Mutating a nanobody against a Clostridium DUF2577 protein

The target is a DUF2577 domain-containing protein from Clostridium, or possibly one domain of it. The site considered here is a patch of strands and loops bearing charged, polar and hydrophobic side chains.

The target sequence is: MFKDRENIAPPNFLIGKVVTLDPIKISINNGAAYFTEGQNLKVCETLKTMTGTIIVNGESQTFSIKRDLNENDEILCFPLNNKYFIAFDKI

The binder starts as this nanobody: QVQLVESGGGLVQSGDSLRLSCTASGRISSISLMGWYRQAPGKRRELVADIMSSGNTDYADSVKGRFTISRDNTKDTVYLQMNSLKPEDTAVYYCNAFIEPIHKHYWGKGTQVTVSS

The predicted pose of the binder on its target:
């Protein structure tokens, strides 16, 4: 009875595996669930191309770093709500 | 080795229906997920619909209510019933089969669907 109030649970982090790249689809728990970008998966921008600026010889220049995401890569994932999973980063 | 053979594509008028089918053959372990993707010229490939061996389905928002995916596990065949076709449904439709636990997918060569206005 004294434990009927629940502690706030930490996010359920799961390891997903990349199934396809275009669109990005992730398999959770060896196919127990599938999440697809544009439908039920939101992919963090750090998994995509990162861009920025840098000063070289007094002049601003842009750079980009493309993430090398491949099929079967492992992705740290967690639920956002009842509809969406977040693909956070490659591990 | 798994091979996927699509059929049912073609040229139709806006408002028409088509039924696509895709049969997997070869050395097949249990196929976890089968589905249909499409790609129009100059556009990214998108998921249209998929179906798990359990029967659970998922659909792209653009096709909900018009397209129905179904699966016959005894024949390793997936079907896509496409009703109320629109010109924007024009694309090459690709069958996909995904096999667990080997975590490998197989793609068909694609079948053209063209919807004229």
């Amino acid at each position: 009875m004294f434990k009927d109030r629940e502690n706030i649970a930490p996010p359920n982090f799961l390891i997903g595996k990349v199934v396809t790249l275009d669109p990005i689809k992730i398999s959770i728990n060896n196919g127990a669930a599938y999440f697809t970008e544009g439908q039920n998966l939101k992919v963090c921008e750090t998994l995509k191309t990162m861009t920025g600026t840098i000063i070289v010889n007094g002049e601003s220049q842009t750079f980009s770093i493309k993430r090398d995401l491949n099929e079967n890569d492992e992705i740290l994932c967690f639920p956002l709500n009842n509809k969406y999973f977040i693909a956070f980063d490659k591990i | 080795q798994v091979q996927l053979v699509e059929s049912g594509g073609g040229l139709v008028q806006s408002g028409d229906s088509l039924r696509l089918s895709c049969t997997a053959s070869g050395r097949i372990s249990s196929i976890s997920l089968m589905g249909w993707y499409r790609q129009a010229p100059g556009k990214r490939r998108e998921l249209v619909a998929d179906i798990m061996s359990s029967g659970n389905t998922d659909y792209a928002d653009s096709v909900k209510g018009r397209f129905t995916i179904s699966r016959d596990n005894t024949k390793d065949t997936v079907y896509l019933q496409m009703n109320s076709l629109k010109p924007e449904d024009t694309a090459v439709y690709y069958c996909n089969a995904f096999i667990e636990p080997i975590h490998k997918h197989y793609w068909g060569k694609g079948t053209q669907v063209t919807v004229s206005s």

All structures and binding outcomes here are computed predictions, not measurements. Residues are numbered sequentially along each chain, not by an antibody scheme. Each mutant is made from the baseline, the best binder so far, and compared with it.

Would the binder be predicted to bind better or worse with phenylalanine in place of Leu33 and leucine in place of Asp50? These sit in the binding loops CDR1 and CDR2, with no reliable contacts because the starting design has no settled pose. Worse, the prediction says. The more hydrophobic mutant also lacks a pose, so contacts cannot explain why.

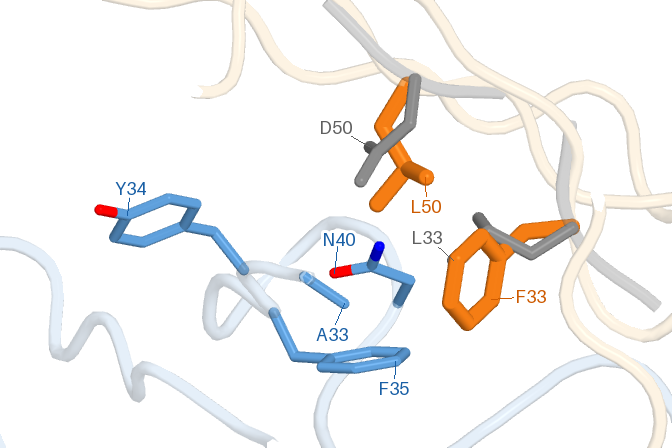
Phenylalanine for Leu33 and leucine for Asp50, with old side chains (gray) overlaid on the pose of the new (orange), and target Ala33, Tyr34, Phe35 and Asn40 in blue. In every panel, a dashed line is a polar contact in that particular model; the discussion ignores those that don't recur across predictions.

Is it true that phenylalanine in place of Leu33, with methionine in place of Phe98 in CDR3, would impair recognition? True, poorer recognition is predicted. One loop gains a ring and another loses one, and placement stays uncertain.

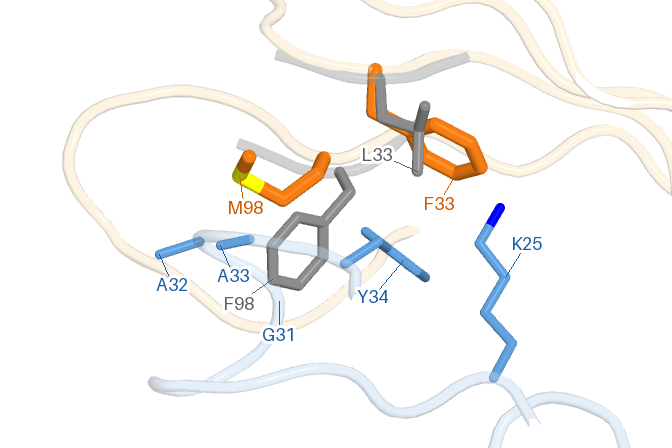
Phenylalanine for Leu33 and methionine for Phe98, overlaid, with target Lys25, Gly31 and Tyr34.

With valine in place of Asp50 and phenylalanine in place of His105 in CDR3, would modelled binding suffer? Yes, it is expected to. Both polar side chains become hydrophobic, and no dependable interface appears.

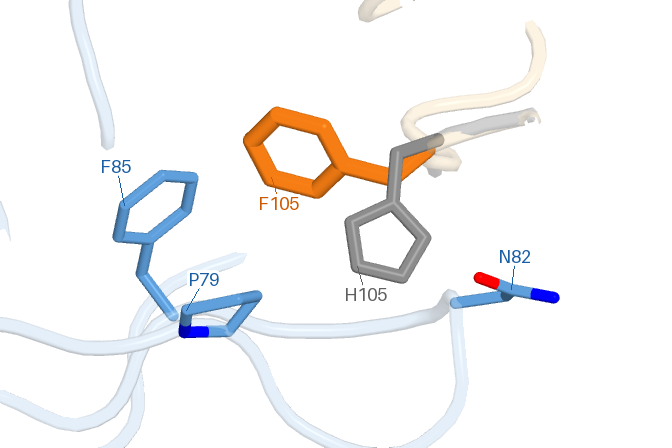
Phenylalanine for His105, overlaid, with target Pro79, Asn82 and Phe85.

Would tyrosine in place of Ser29 in CDR1, with aspartate in place of Met52 in CDR2, be a step backward? Yes, modelled binding worsens. The added ring and negative charge have no identifiable partners.

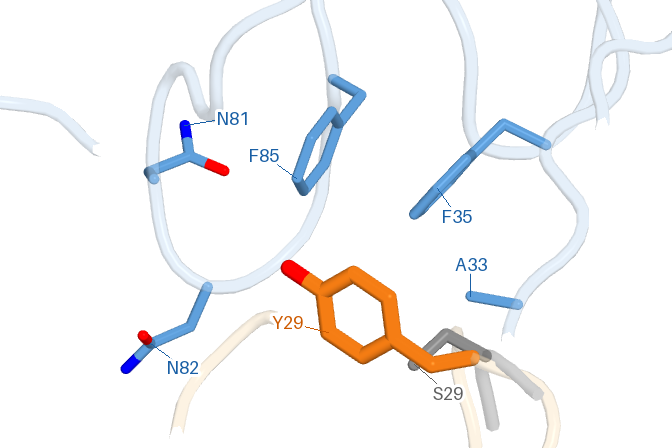
Tyrosine for Ser29, overlaid, with target Phe35, Asn81 and Phe85.

Would predicted binding be better or worse with arginine in place of Glu100 in CDR3? Worse, as computed. This reverses a charge, but without a trustworthy pose no particular repulsion can be blamed.

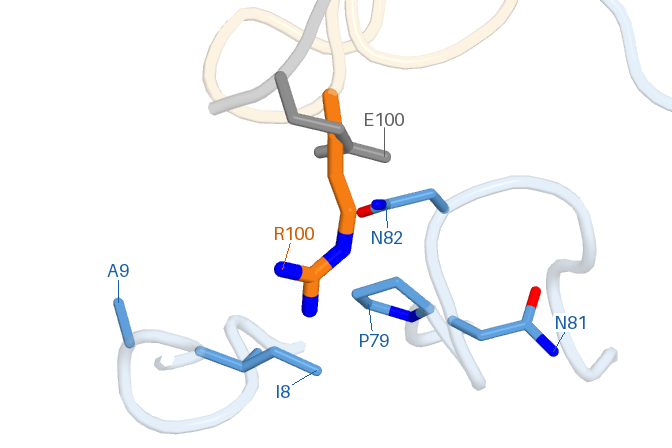
Arginine for Glu100, overlaid, with target Ile8, Pro79 and Asn82.

Arginine in place of Leu33 and serine in place of Asp50 would impair recognition: true or false? True, according to the prediction. The binder becomes more positive, and where it sits remains unclear.

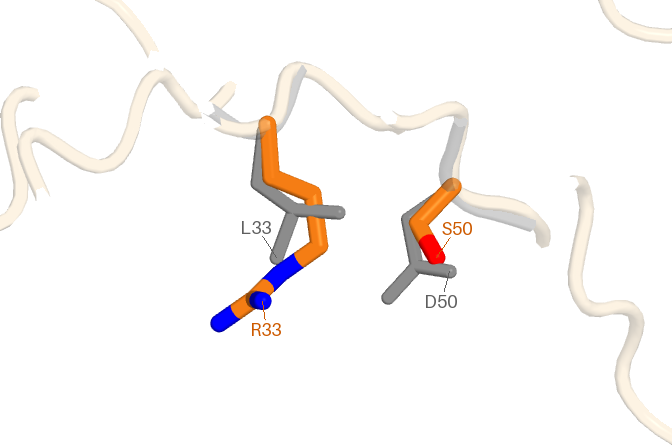
Arginine for Leu33 and serine for Asp50, overlaid, with no target residue near enough to draw.

If phenylalanine stood in place of Tyr59 in CDR2, and serine in place of Glu100, would computed binding suffer? Yes, predicted binding suffers. A hydroxyl and a charge are gone, with no firm contacts to interpret.

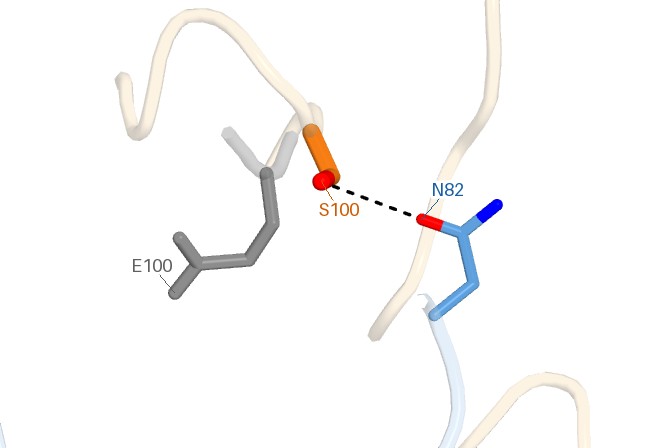
Serine for Glu100, overlaid, with target Asn82.

Would alanine in place of Leu33 and proline in place of Tyr59 set the binder back? Yes, weaker binding is expected. Alanine offers less surface and proline constrains the backbone, but the pose is too doubtful to implicate either.

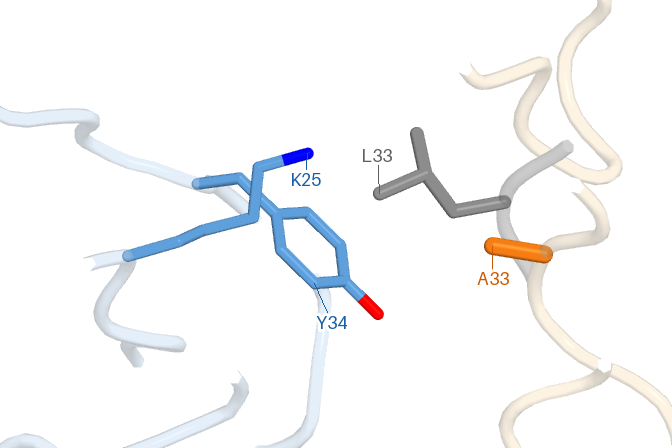
Alanine for Leu33, with target Lys25 and Tyr34.

Does the binder fare better or worse with glycine in place of Leu33 and leucine in place of Phe98? Worse, in the model. Both residues shrink, and there is again no clear interface to supply a reason.

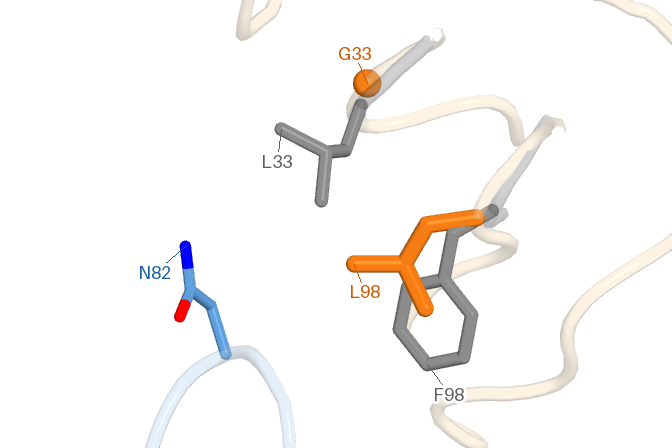
Glycine for Leu33 and leucine for Phe98, overlaid, with target Asn82.

Is it true that glycine in place of Tyr59 and arginine in place of Glu100 would impair recognition? True, computed recognition declines. This mutant has no convincing position on the target either.

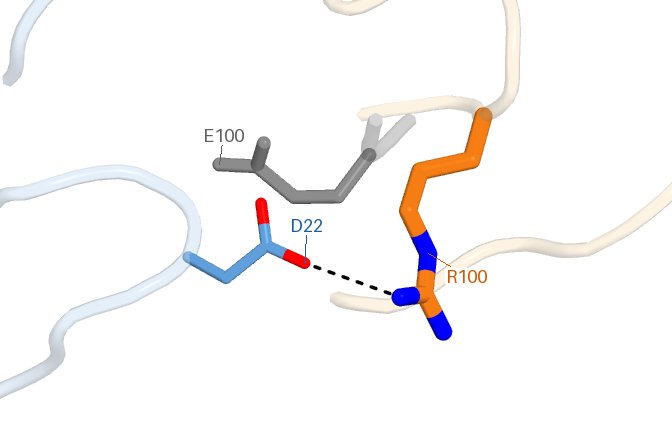
Arginine for Glu100, overlaid, with target Asp22.

With asparagine in place of Ser32 in CDR1 and isoleucine in place of Tyr59, would modelled binding suffer? No, predicted binding improves greatly, and both mutations enter the baseline. A defined pose emerges, in which Asn32 grazes target Asn30, Gly31 and Tyr34, while Ile59 brushes target Gln39. Such light contacts hardly explain the gain. The loops may be better arranged, but neither mutation can be credited alone.

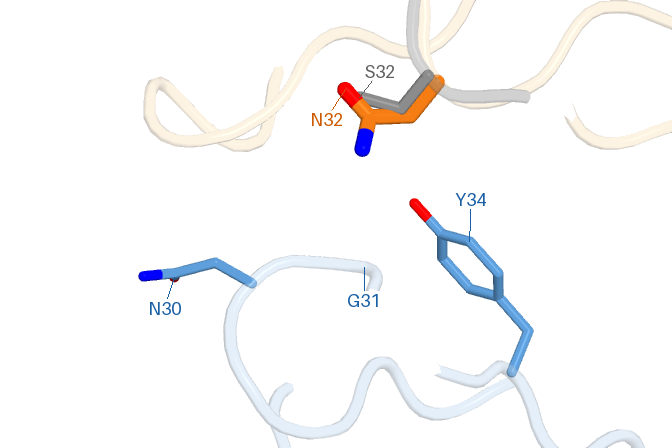
Asparagine for Ser32, with target Asn30, Gly31 and Tyr34.

Would serine in place of His105, which rests against target Val19 and hydrogen-bonds to its backbone, be a step backward? No, it is a large predicted step forward, and serine is kept. It preserves the backbone bond without the ring's bulk. Elsewhere, binder Tyr37 gains packing against target Pro23 and a hydrogen bond to Lys25, and binder Arg44 forms a salt bridge with target Glu37. Binder Leu47 leaves target Pro23, and binder Asp58 releases target Lys25 and Thr36. The smaller residue probably lets the nanobody settle differently.

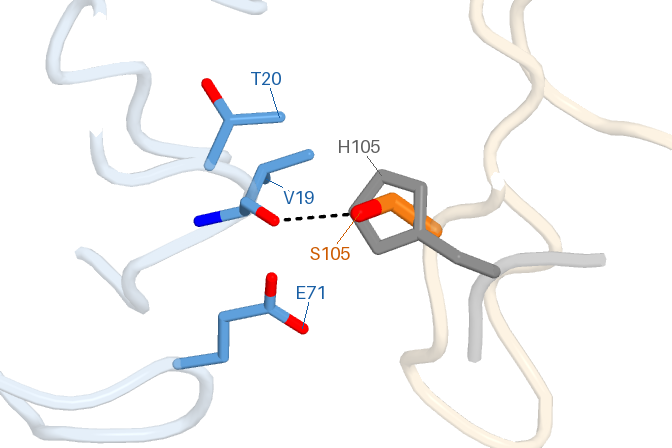
Serine for His105, with target Val19, Thr20 and Glu71.

Binder Asp58, in CDR2, now hydrogen-bonds to target Gln39 and Asn40, while binder Glu100 lies against target Asn30 and Gly31, bonding to the latter's backbone. Would computed binding be better or worse with proline in place of each? Far worse, the model predicts, and the defined pose is lost. Proline's side chain cannot make those bonds and may distort either loop.

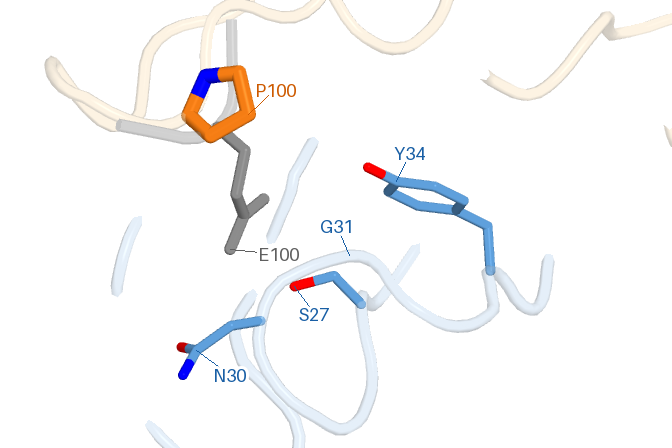
Proline for Glu100, laid onto the earlier pose, with target Ser27, Asn30, Gly31 and Tyr34.

Binder Phe98 packs against target Val19 and Tyr34, while Pro101, also in CDR3, has no lasting contact. Is it true that arginine in place of Phe98 and glutamate in place of Pro101 would impair recognition? Not true; predicted recognition improves, and both join the baseline. Arg98 still meets target Val19 and adds a salt bridge to Glu71 and a hydrogen bond to Asn72, despite the target's positive Lys17 nearby. Glu101 finds no steady partner. Binder Glu100 gains a salt bridge to target Lys17 and hydrogen bonds to Ser27 and Tyr34, while binder His103 loses contacts with target Lys17, Val18 and Asn72. The new polar network plausibly explains the gain, though the two mutations' shares are unknown.

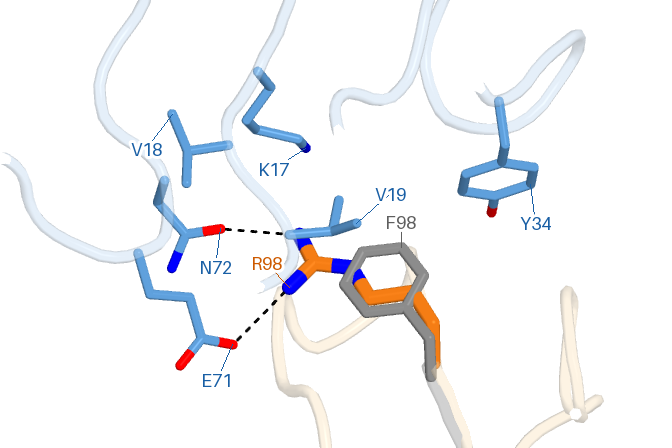
Arginine for Phe98, with target Lys17, Val19, Tyr34, Glu71 and Asn72.

Binder Asn32 only skims target Asn30 and Tyr34, while binder Leu33 presses against target Lys25 and Tyr34. With valine in place of Asn32 and methionine in place of Leu33, would modelled binding suffer? Yes, severely, by prediction. Met33 keeps both partners and Val32 still grazes target Tyr34, though binder Asp58 loses its bond to target Asn40. These modest changes do not readily explain so large a drop.

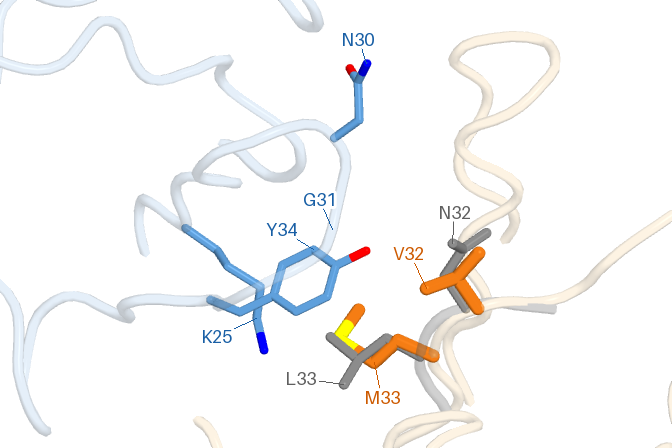
Valine for Asn32 and methionine for Leu33, with target Lys25, Asn30, Gly31 and Tyr34.

Would histidine in place of Ser105, which now hydrogen-bonds to target Glu71 as well as the Val19 backbone, be a step backward? Yes, modelled binding worsens sharply. Histidine bonds to both and packs against target Val19, Thr20 and Glu71, but the bond from its own backbone to Glu71 is missing. Binder Arg45 also leaves target Pro23, and binder Glu100 loses its salt bridge to target Lys17. Despite extra packing around target Tyr34, the ring seems to shift the binder into a poorer fit.

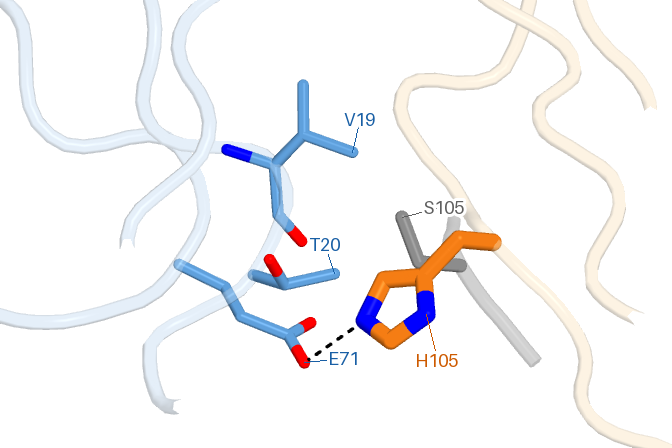
Histidine for Ser105, with target Val19, Thr20 and Glu71.

Binder Asn96, in CDR3, lightly touches target Thr20, while binder Glu100 engages target Lys17, Ser27, Asn30, Gly31 and Tyr34. Would predicted binding be better or worse with threonine in place of Asn96 and leucine in place of Glu100? Far worse, as computed, with no reliable pose left. Leucine cannot supply glutamate's salt bridge or hydrogen bonds, a likely cause, although threonine may contribute.

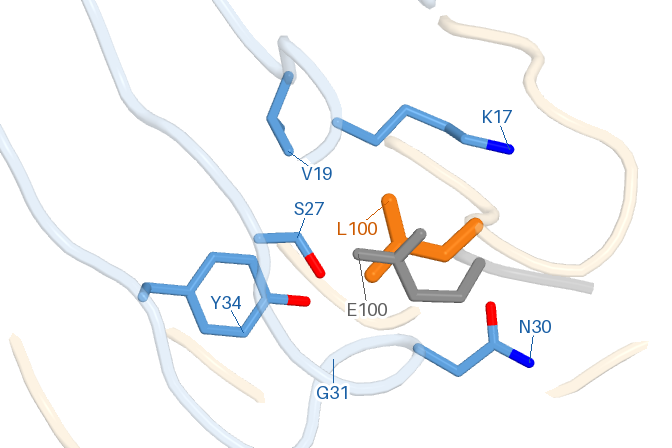
Leucine for Glu100, with target Lys17, Ser27, Asn30 and Tyr34.

Is it true that valine in place of Leu33, which lies against target Lys25 and Tyr34, would impair recognition? True, predicted recognition falls steeply and the pose becomes uncertain. Valine is also hydrophobic, but it is shorter and branches nearer the backbone, so it probably cannot fill the same space.

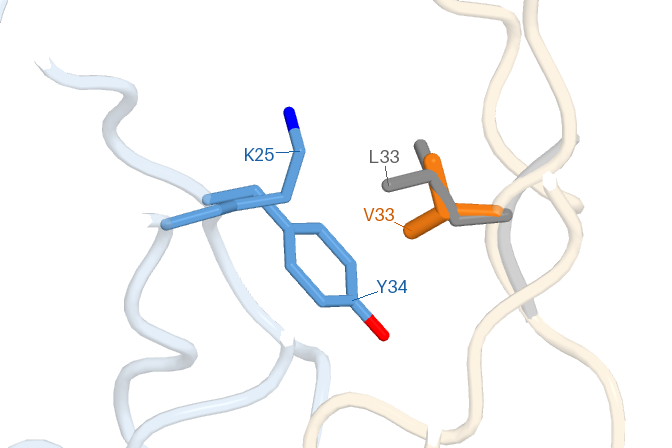
Valine for Leu33, laid onto the earlier pose, with target Lys25 and Tyr34.

The best design carries Asn32, Ile59, Arg98, Glu101 and Ser105. It has a confidently modelled interface and is predicted to bind far better than the start.

Its sequence is: QVQLVESGGGLVQSGDSLRLSCTASGRISSINLMGWYRQAPGKRRELVADIMSSGNTDIADSVKGRFTISRDNTKDTVYLQMNSLKPEDTAVYYCNARIEEIHKSYWGKGTQVTVSS

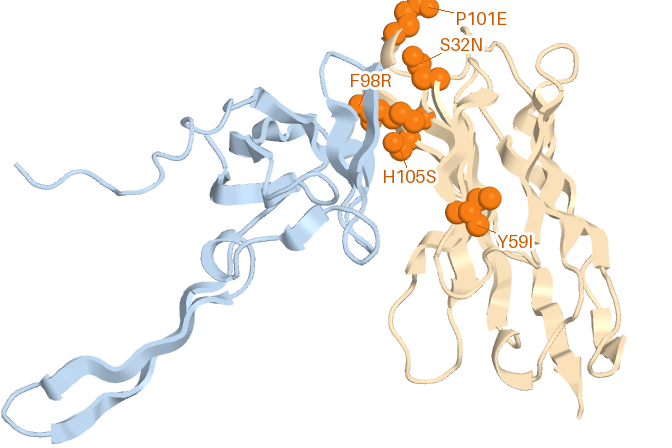
The final complex, with the target pale blue, the binder pale orange and the mutated side chains as orange spheres.

Against this target, the predictions favor a polar CDR3: arginine at 98 to reach target Glu71 and Asn72 across Val19, glutamate at 100 for target Lys17, Ser27 and Tyr34, and a small serine at 105 to bond with target Glu71 and the Val19 backbone. They also favor leucine at 33, against the target's Tyr34 ring and Lys25.

In the modelled CDR2, Asp50 pairs with target Lys25, Met52 covers target Tyr34, and Asp58 bonds to target Gln39 and Asn40. The binder's framework adds packing through Tyr37, Arg45, Leu47 and Trp107. Binder Asn32 and Ile59 are favored as a pair, as are Arg98 and Glu101.

The predictions argue against histidine at binder position 105 and valine at 33. Less certainly, since these come in double mutants, they also discourage valine at 32 with methionine at 33, proline at 58 and 100, and leucine at 100.